A Three-Helix Minibinder on a DUF35 Domain Protein, Variant by Variant

The patch of target that this binder covers is greasy in the middle and strongly basic around it. Aromatic side chains lie on strands and on a helix, with lysines and arginines close by, so a binder here has to offer both nonpolar surface and negative charge. The target is a DUF35 domain-containing protein from Nitrososphaeria, and the sequence shown may be only one domain of it. The structures and binding effects described here, plausible as they may be, are computed predictions and not measurements; whether any of these designs really binds is unknown.

Target sequence: MILFDIIINYAEKGILLTTFCFSCKIHIWPPNRYCKFCFNKTGFRKINRKGILLEKSFSNLPDLVGYYGIGEFSGIRLIGSVDQSVLPYDRIRISQVGVKNNKLDLEFSKIEVKRLK

The binder is a 75-residue minibinder whose first two helices face the target.

Starting binder sequence: DQEDEEFFAFAFGDIEELLDELEEINPGSEEVVKMVKERLSMLLDAVAKGGNPETLKAELRQLYAFVKKLLDESQ

Modelled complex:
Amino acid sequence: MILFDIIINYAEKGILLTTFCFSCKIHIWPPNRYCKFCFNKTGFRKINRKGILLEKSFSNLPDLVGYYGIGEFSGIRLIGSVDQSVLPYDRIRISQVGVKNNKLDLEFSKIEVKRLK
Amino acid sequence: DQEDEEFFAFAFGDIEELLDELEEINPGSEEVVKMVKERLSMLLDAVAKGGNPETLKAELRQLYAFVKKLLDESQ
Repeated sequence: MILFDIIINYAEKGILLTTFCFSCKIHIWPPNRYCKFCFNKTGFRKINRKGILLEKSFSNLPDLVGYYGIGEFSGIRLIGSVDQSVLPYDRIRISQVGVKNNKLDLEFSKIEVKRLK
Repeated sequence: DQEDEEFFAFAFGDIEELLDELEEINPGSEEVVKMVKERLSMLLDAVAKGGNPETLKAELRQLYAFVKKLLDESQ
């Protein structure tokens, strides 16, 4: 069974796993059985769903109309849908993990920054 | 060991999610969050070195319960 099938199976349950190098303490994406830095075999790890929006663009493609962005989460970059009001470098969370057409289907939402006391 | 790998795949992230939530609702938690993060880093090292899975799982369960208790007390 290939690594991506494992990740897709969990994503269907709303859970996003990445491959992870326990020696380097980094998430590896795209999934890879070996770490590019230390060459040890990777495991899996659930990603922290909090991150930052890096880029946003609008898609006119059929069935994909809307705003999409590249978010950075624990050092890896993921693509997800995002509301028009979210700006680059806003703090975001992965609000939904799913699968569409055997591919990850992610949604990002803005994290409201709480006022410091 | 597939069962062990699955346990480790979720345990670290689950604890980190609790820590994120704790930091959001309890402004006095900075020191304990730092302590837990340091312990998580040490446990990651132990997994990488092939430490005893039953011992590591027990330590992760204890850490989860500790953070969960703090979070519940903060709500």

On the binder's first helix, F10 packs on target residues Y10, I15 and L17, F12 packs on F22 and R45, and A9 sits against F44 while its backbone bonds to the backbone of K46. Acidic residues surround them: D14 and E17 form salt bridges with K46, E16 with R45, and E24 with K50, while E6 hydrogen-bonds to Y10 and D20 to N48. On the second helix, L44 packs on F20, F22 and K25, V47 and A48 cover F22, and S41 and D45 hold K25. This binder is the first template, and each variant below is compared with the template of its moment.

The first variant combines F10Q + S41Q + V47Y. In the template, F10 fills the pocket formed by target Y10, I15 and L17, S41 hydrogen-bonds to K25, and V47 packs on F22. Tagged with these three substitutions, the binder is now predicted to bind the target far less readily, and the template stays. The model finds no trustworthy placement for this variant, so its contacts can't be read. Placing a polar glutamine among nonpolar neighbors may contribute, but the three changes can't be separated.

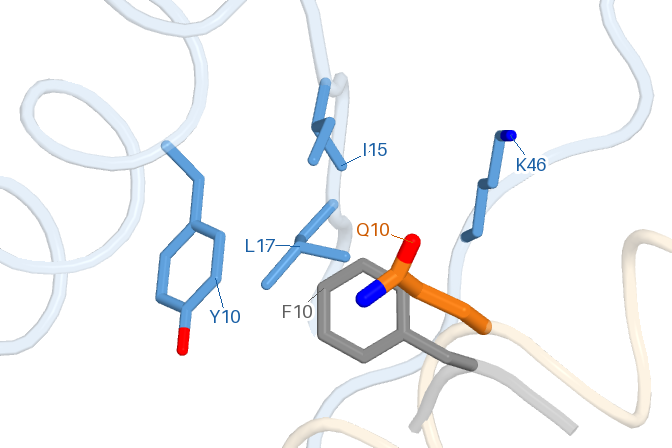
Close-up of F10Q, with the old side chain gray, the new one orange, and target residues Y10, I15, L17 and K46 blue. Dashes in these pictures mark polar contacts in a single prediction; only those that persist from model to model count as bonds in the text.

The next variant is L44D alone. L44 sits on the second helix and packs on target F20, F22 and K25. The predicted affinity conferred by L44D trails that of the template, which is kept. D44 gains a salt bridge with R45 and still touches F22 and K25, but the contact with F20 is gone. The likely reason is that a short charged side chain replaces less of the nonpolar contact than it removes.

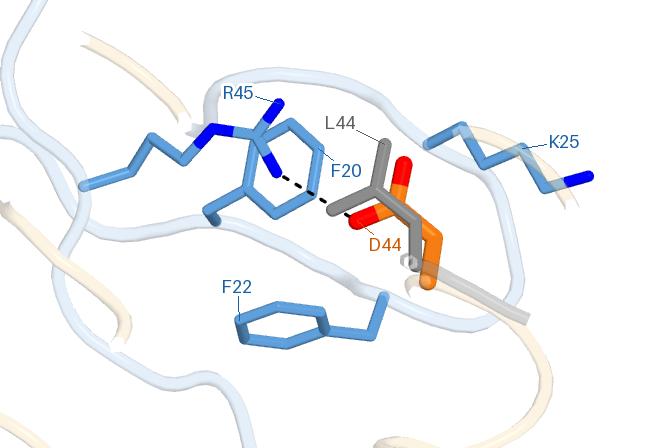
Close-up of L44D beside target residues F20, F22, K25 and R45.

Now three substitutions come together: D20S + E24D + L40V. D20 hydrogen-bonds to target N48 and packs on K50, E24 forms a salt bridge with K50, and L40 has no steady contact with the target. With D20S + E24D + L40V, this binder is predicted to grip the target better, and it becomes the new template. S20 only grazes N48 and K50, but D24 pairs with both K50 and R91, and the unchanged E21 now pairs with K50. The added charge pairing may outweigh the lost hydrogen bond, though no single substitution can be credited.

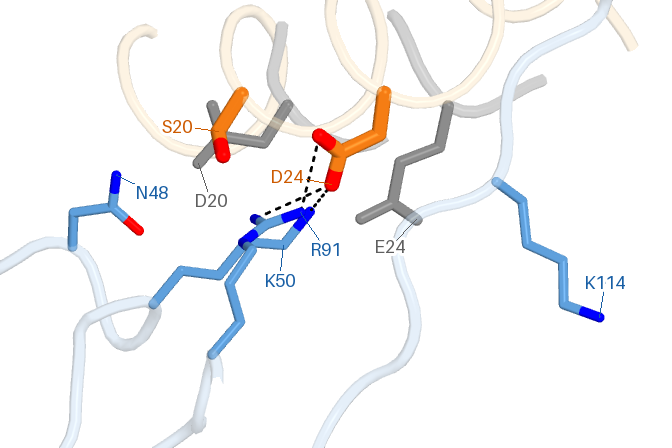
Close-up of E24D and D20S beside target residues N48, K50, R91 and K114.

From this template comes F10Y + E21V + N26T + A48V. F10 packs on target Y10, I15 and K46, E21 holds K50 by a salt bridge, N26 grazes L116 from a loop, and A48 packs on F22 and S23. Judged against the template, the four together are predicted to confer much diminished binding, so the template is unchanged. No reliable pose emerges. The loss of E21's negative charge opposite a lysine is one plausible cost among four changes.

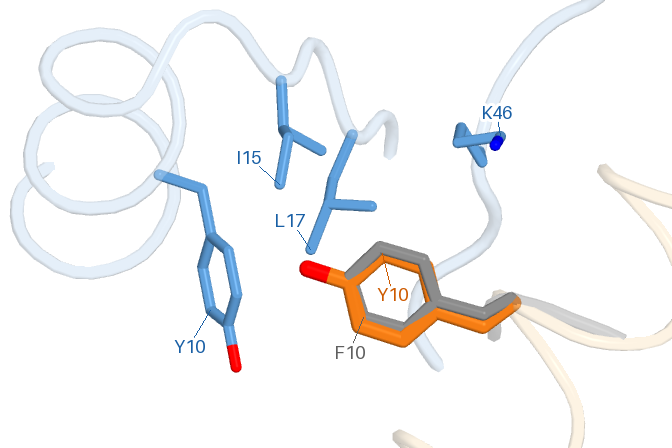
Close-up of F10Y, laid onto the earlier design's pose, with target residues Y10, I15, L17 and K46.

A9D + S20L + L44S + D45E touches both helices. A9 packs on target F44 and bonds backbone to backbone with K46, S20 grazes N48 and K50, L44 covers F20, F22 and K25, and D45 forms a salt bridge with K25. Tagged with all four, the binder is now predicted to bind the target far less readily, and the template remains. Again the model can't place the variant with confidence. Two nonpolar contact residues become polar here, which may hurt, but the shares can't be divided.

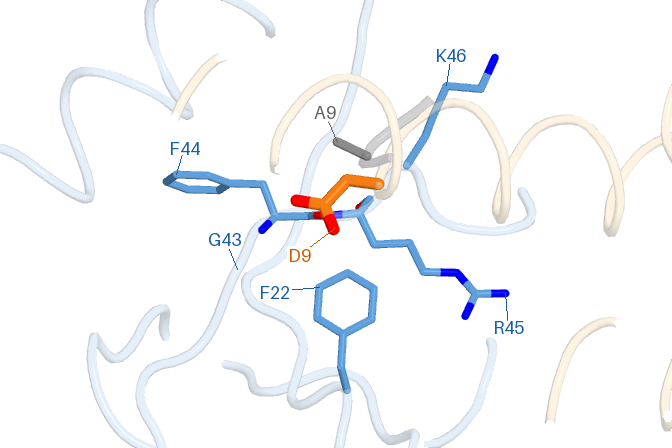
Close-up of A9D, laid onto the earlier design's pose, with target residues F22, G43, F44, R45 and K46.

S41Y is tested by itself. S41, on the second helix, hydrogen-bonds to target K25. The predicted affinity conferred by S41Y trails that of the template, which carries on. Y41 packs on K25 instead of hydrogen-bonding to it, while S20 gains a hydrogen bond and packing with K50. The tyrosine's bulk may fit poorly where a small polar side chain sat, and the gains at S20 don't make up for it.

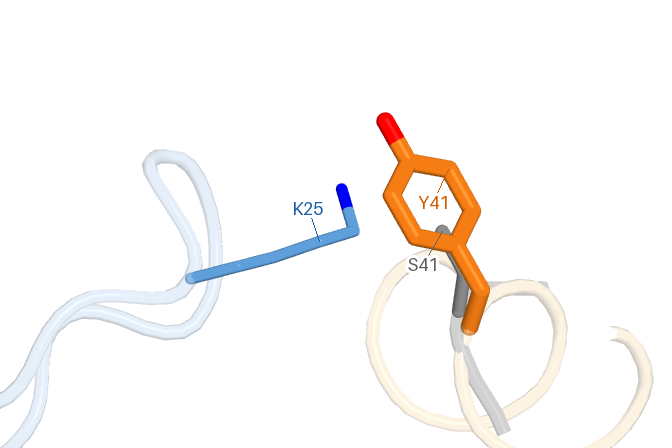
Close-up of S41Y beside target residue K25.

E21R is another single substitution. E21, on the first helix, forms a salt bridge with target K50. With E21R, this binder is predicted to grip the target far worse, and the template is retained. R21 keeps no steady contact, although S20 picks up a hydrogen bond to K50. The likely reason is charge: an arginine facing a lysine repels where the glutamate attracted.

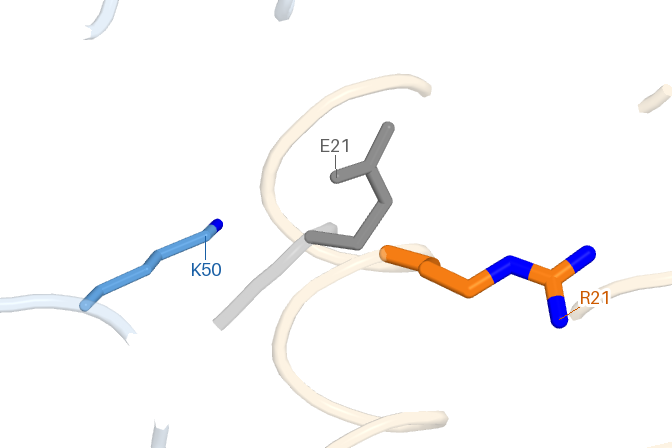
Close-up of E21R beside target residue K50.

The next variant is S20D + D24E + V40L + L44Q. S20 grazes target N48 and K50, D24 pairs with K50 and R91, V40 has no steady contact, and L44 packs on F20, F22 and K25. Judged against the template, this combination is predicted to confer much diminished binding, and it isn't carried forward. Yet D20 hydrogen-bonds to N48, E24 keeps both salt bridges, and Q44 keeps its packing and adds a hydrogen bond to R45. The contacts don't explain the large loss.

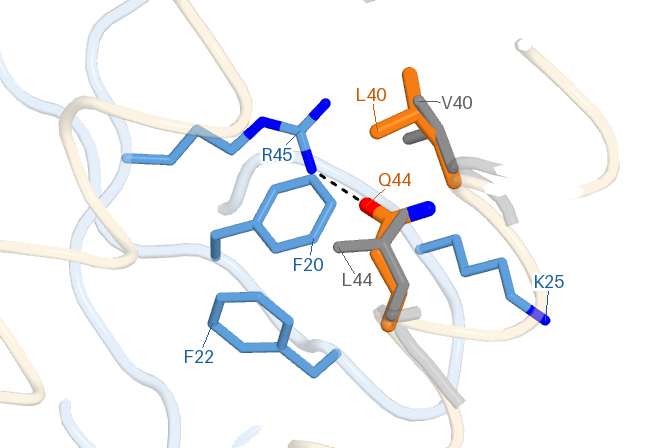
Close-up of L44Q and V40L beside target residues F20, F22, K25 and R45.

E17D + E23T + I25N + D45Y follows. E17 forms a salt bridge with target K46, E23 grazes R115, I25 grazes K114 and L116, and D45 forms a salt bridge with K25. Tagged with these four, the binder is now predicted to bind the target far less readily, so the template holds. D17 keeps its salt bridge and adds a hydrogen bond to N48, but T23 and N25 lose their light contacts and Y45 merely brushes K25. Losing the acidic partner of K25 may matter, but the variant doesn't isolate it.

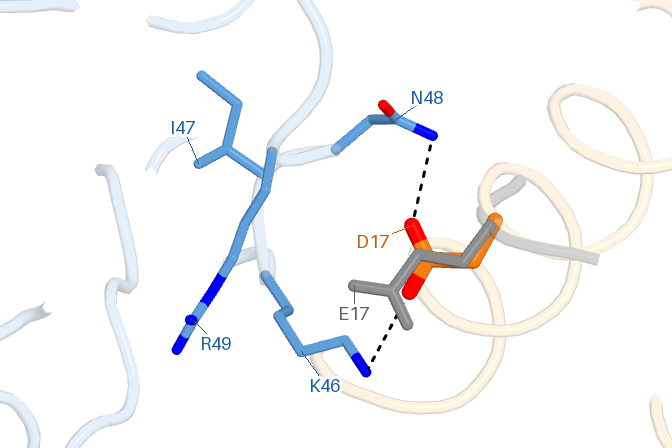
Close-up of E17D beside target residues K46, I47, N48 and R49.

Next, E6R + S20T + D24F. E6 hydrogen-bonds to target Y10, S20 grazes N48 and K50, and D24 pairs with K50 and R91. The predicted affinity conferred by the trio falls far below that of the template, which stays in place. T20 bonds to N48 and packs on K50, and F24 packs on R91 and V113, but R6 scarcely meets Y10. E17 gives up K46 for a salt bridge with R49. Two acidic residues are lost on a basic surface, which may be the main cost, though the three changes came together.

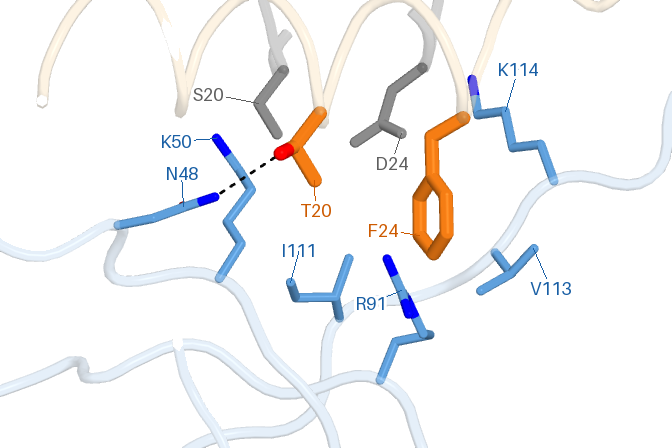
Close-up of D24F and S20T beside target residues N48, K50, R91, I111, V113 and K114.

A9L + F12W + E16H + V47I changes four contact positions. A9 packs on target F44 and shares a backbone bond with K46, F12 packs on F22 and R45, E16 forms a salt bridge with R45 and packs on N48, and V47 packs on F22. With all four, this binder is predicted to grip the target far worse, and the template stands. The predicted complex is too uncertain to read. Three of the new side chains are larger than the old, so crowding is possible, but so is the loss of E16's charge.

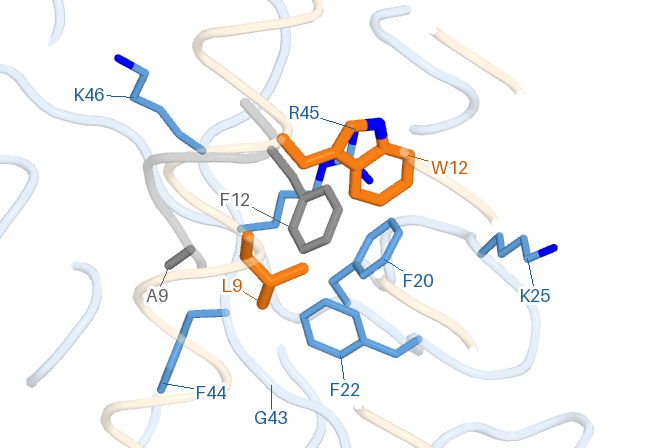
Close-up of A9L and F12W, laid onto the earlier design's pose, with target residues F20, F22, K25, G43, F44, R45 and K46.

L44I returns to the second helix, where L44 packs on target F20, F22 and K25. Judged against the template, L44I is predicted to confer diminished binding, and the template isn't replaced. I44 touches the same three residues, and the backbone of S41 gains a hydrogen bond to K25, while A48 loses its packing on S23. These contacts give no clear reason for the loss.

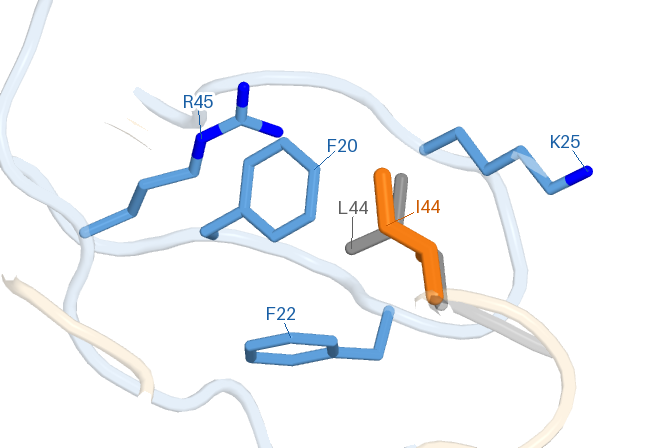
Close-up of L44I beside target residues F20, F22, K25 and R45.

Another combination is E6Y + F12T + L44M. E6 hydrogen-bonds to target Y10, F12 packs on F22 and R45, and L44 packs on F20, F22 and K25. Tagged with these three, the binder is now predicted to bind the target far less readily, leaving the template as it was. No dependable pose is found. Swapping F12's aromatic ring for a small threonine may empty part of the contact with F22, but the other two changes can't be excluded.

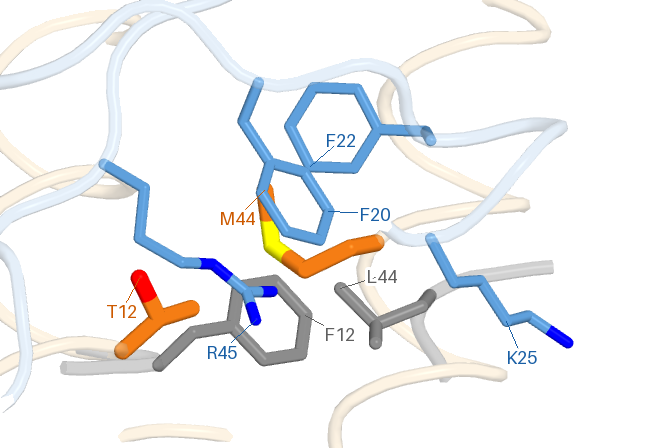
Close-up of L44M and F12T beside target residues F20, F22, K25 and R45.

E6M stands alone. E6, near the start of the first helix, hydrogen-bonds to target Y10. The predicted affinity conferred by E6M exceeds that of the template, so M6 is carried forward. M6 packs on both Y10 and F44, and neighboring E5 now packs on F44 and forms a salt bridge with R33. A nonpolar side chain probably suits these two aromatic residues better than a charged one.

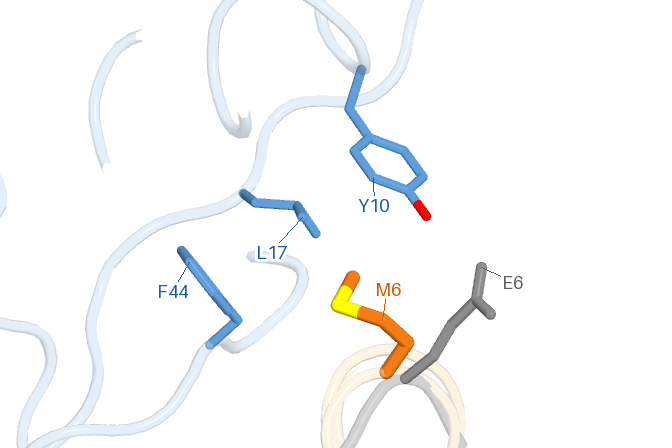
Close-up of E6M beside target residues Y10, L17 and F44.

L44D appears again, now on a template that carries M6, S20, D24 and V40. L44 still packs on target F20, F22 and K25. With L44D, this binder is predicted to grip the target better, and it becomes the new template. D44 forms a salt bridge with R45, as it did before, but this time it also keeps F20. S41 adds packing and a backbone hydrogen bond to K25. Keeping the nonpolar contact along with the new charge pair may make the difference; the contacts don't show why the newer template allows it.

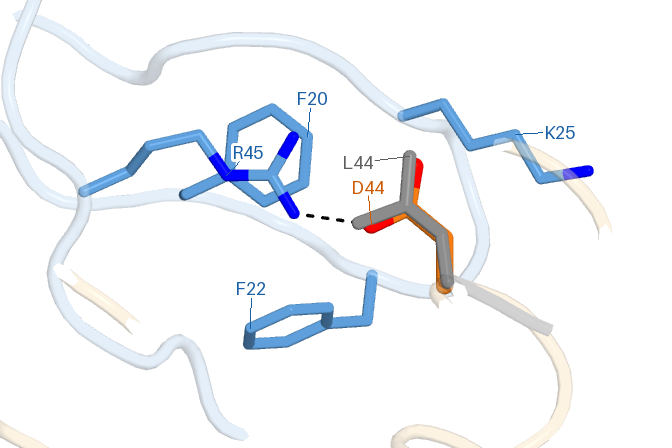
Close-up of L44D on the later template, beside target residues F20, F22, K25 and R45.

Q2M + E17Q + L18M + L70V comes next. Q2 grazes target I6, E17 packs on N48 and hydrogen-bonds to the backbone of R49, and neither L18 nor L70 has a steady contact. Judged against the template, the four together are predicted to confer improved binding, and all are carried forward. Q17 keeps E17's contacts and adds a hydrogen bond to N48, while M6 and F10 now pack on L17. The amide of glutamine may suit N48, but the credit can't be assigned to one substitution.

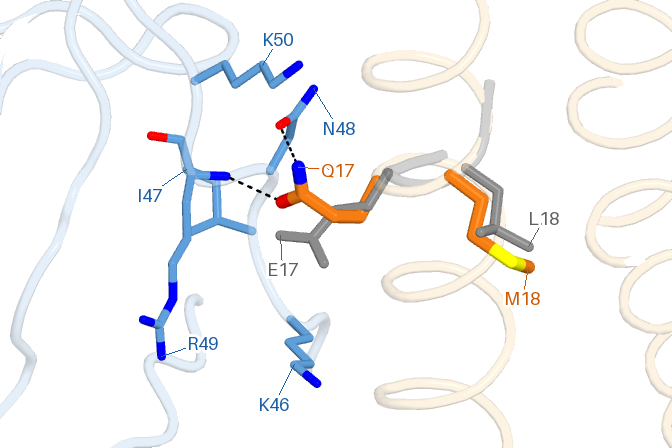
Close-up of E17Q and L18M beside target residues K46, I47, N48, R49 and K50.

D14S removes an acid from the first helix, where D14 forms a salt bridge with target K46. Tagged D14S, the binder is now predicted to bind the target less readily, and the template is kept. S14 still hydrogen-bonds to K46, and E5 loses its packing on F44. A neutral hydrogen bond probably holds a lysine less well than a salt bridge does.

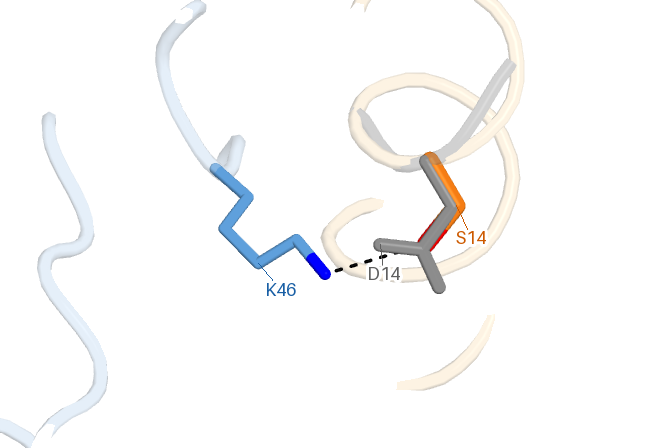
Close-up of D14S beside target residue K46.

E21R + D24S + A48M is the next set. E21 forms a salt bridge with target K50, D24 pairs with K50 and R91, and A48 packs on F22 and S23. The predicted affinity conferred by the three falls far below that of the template, which is unchanged. The model offers no pose worth reading. Loss of negative charge near K50 fits the earlier result for E21R alone, though the other two changes may add to the damage.

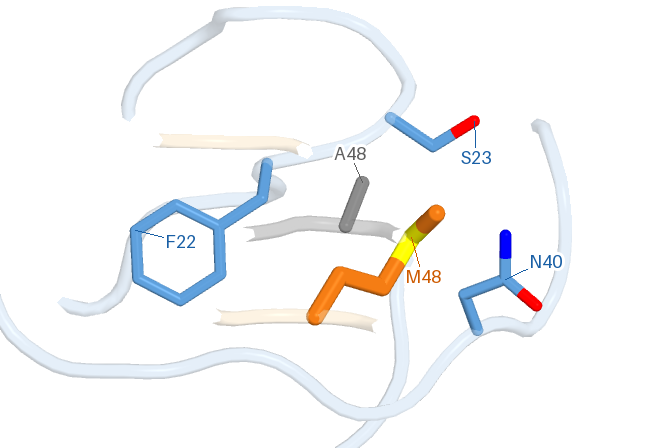
Close-up of A48M beside target residues F22, S23 and N40.

I25V shortens a side chain near the end of the first helix, where I25 has no steady contact with the target. With I25V, this binder is predicted to grip the target about the same, and the template is kept. V25 makes no steady contact either, and E5 loses its packing on F44. A small change between similar nonpolar residues away from the main contacts would be expected to matter little.

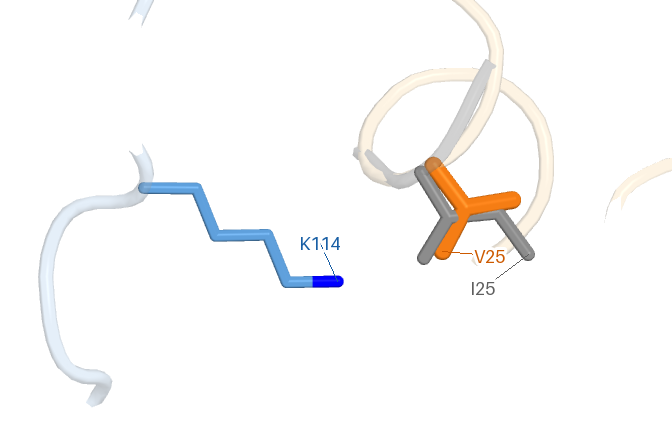
Close-up of I25V beside target residue K114.

The best design overall is therefore the template that gained Q2M + E17Q + L18M + L70V, on top of D20S + E24D + L40V, E6M and L44D. It is predicted to bind far better than the starting binder, and its modelled interface is confident.

Final binder sequence: DMEDEMFFAFAFGDIEQMLSELEDINPGSEEVVKMVKERVSMLDDAVAKGGNPETLKAELRQLYAFVKKVLDESQ

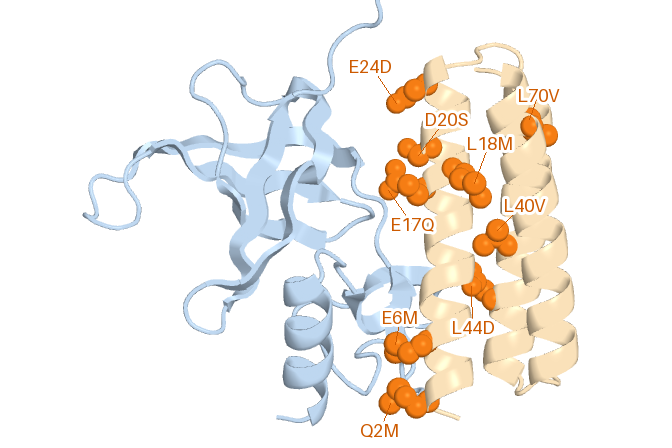
The whole final complex, with the target pale blue, the binder pale orange, and the side chains that differ from the starting binder shown as orange spheres.

What does this target want from a binder? The predictions favor a nonpolar ridge on the first helix. F10 faces target Y10, I15 and L17, F12 faces F22, and small A9 lies against F44. Every replacement tried at these three positions came in a group that fared far worse, so keeping them is prudent rather than proven. At position 6 the evidence is cleaner: methionine, tested alone, is predicted to do better than glutamate beside Y10 and F44.

Around that ridge, the predictions favor acids facing the target's lysines and arginines. E21 opposite K50 and D14 opposite K46 have the clearest support, since E21R and D14S each lose predicted binding alone. D24, near K50 and R91, and D45, near K25, look useful, but they were changed only in company. Not every contact there needs a charge: Q17 and S20 serve N48 in the final design, again with shared credit.

On the second helix, the predictions favor small S41 near K25 over a bulky tyrosine. V47 and A48 cover F22, and their larger replacements appear only in groups that fared far worse. Position 44 teaches caution: aspartate is predicted to weaken the first template and to strengthen a later one, so a substitution's value depends on what surrounds it. The main things to avoid are positive charge facing K50, lost acids along the basic rim, and the assumption that more contacts always mean stronger predicted binding.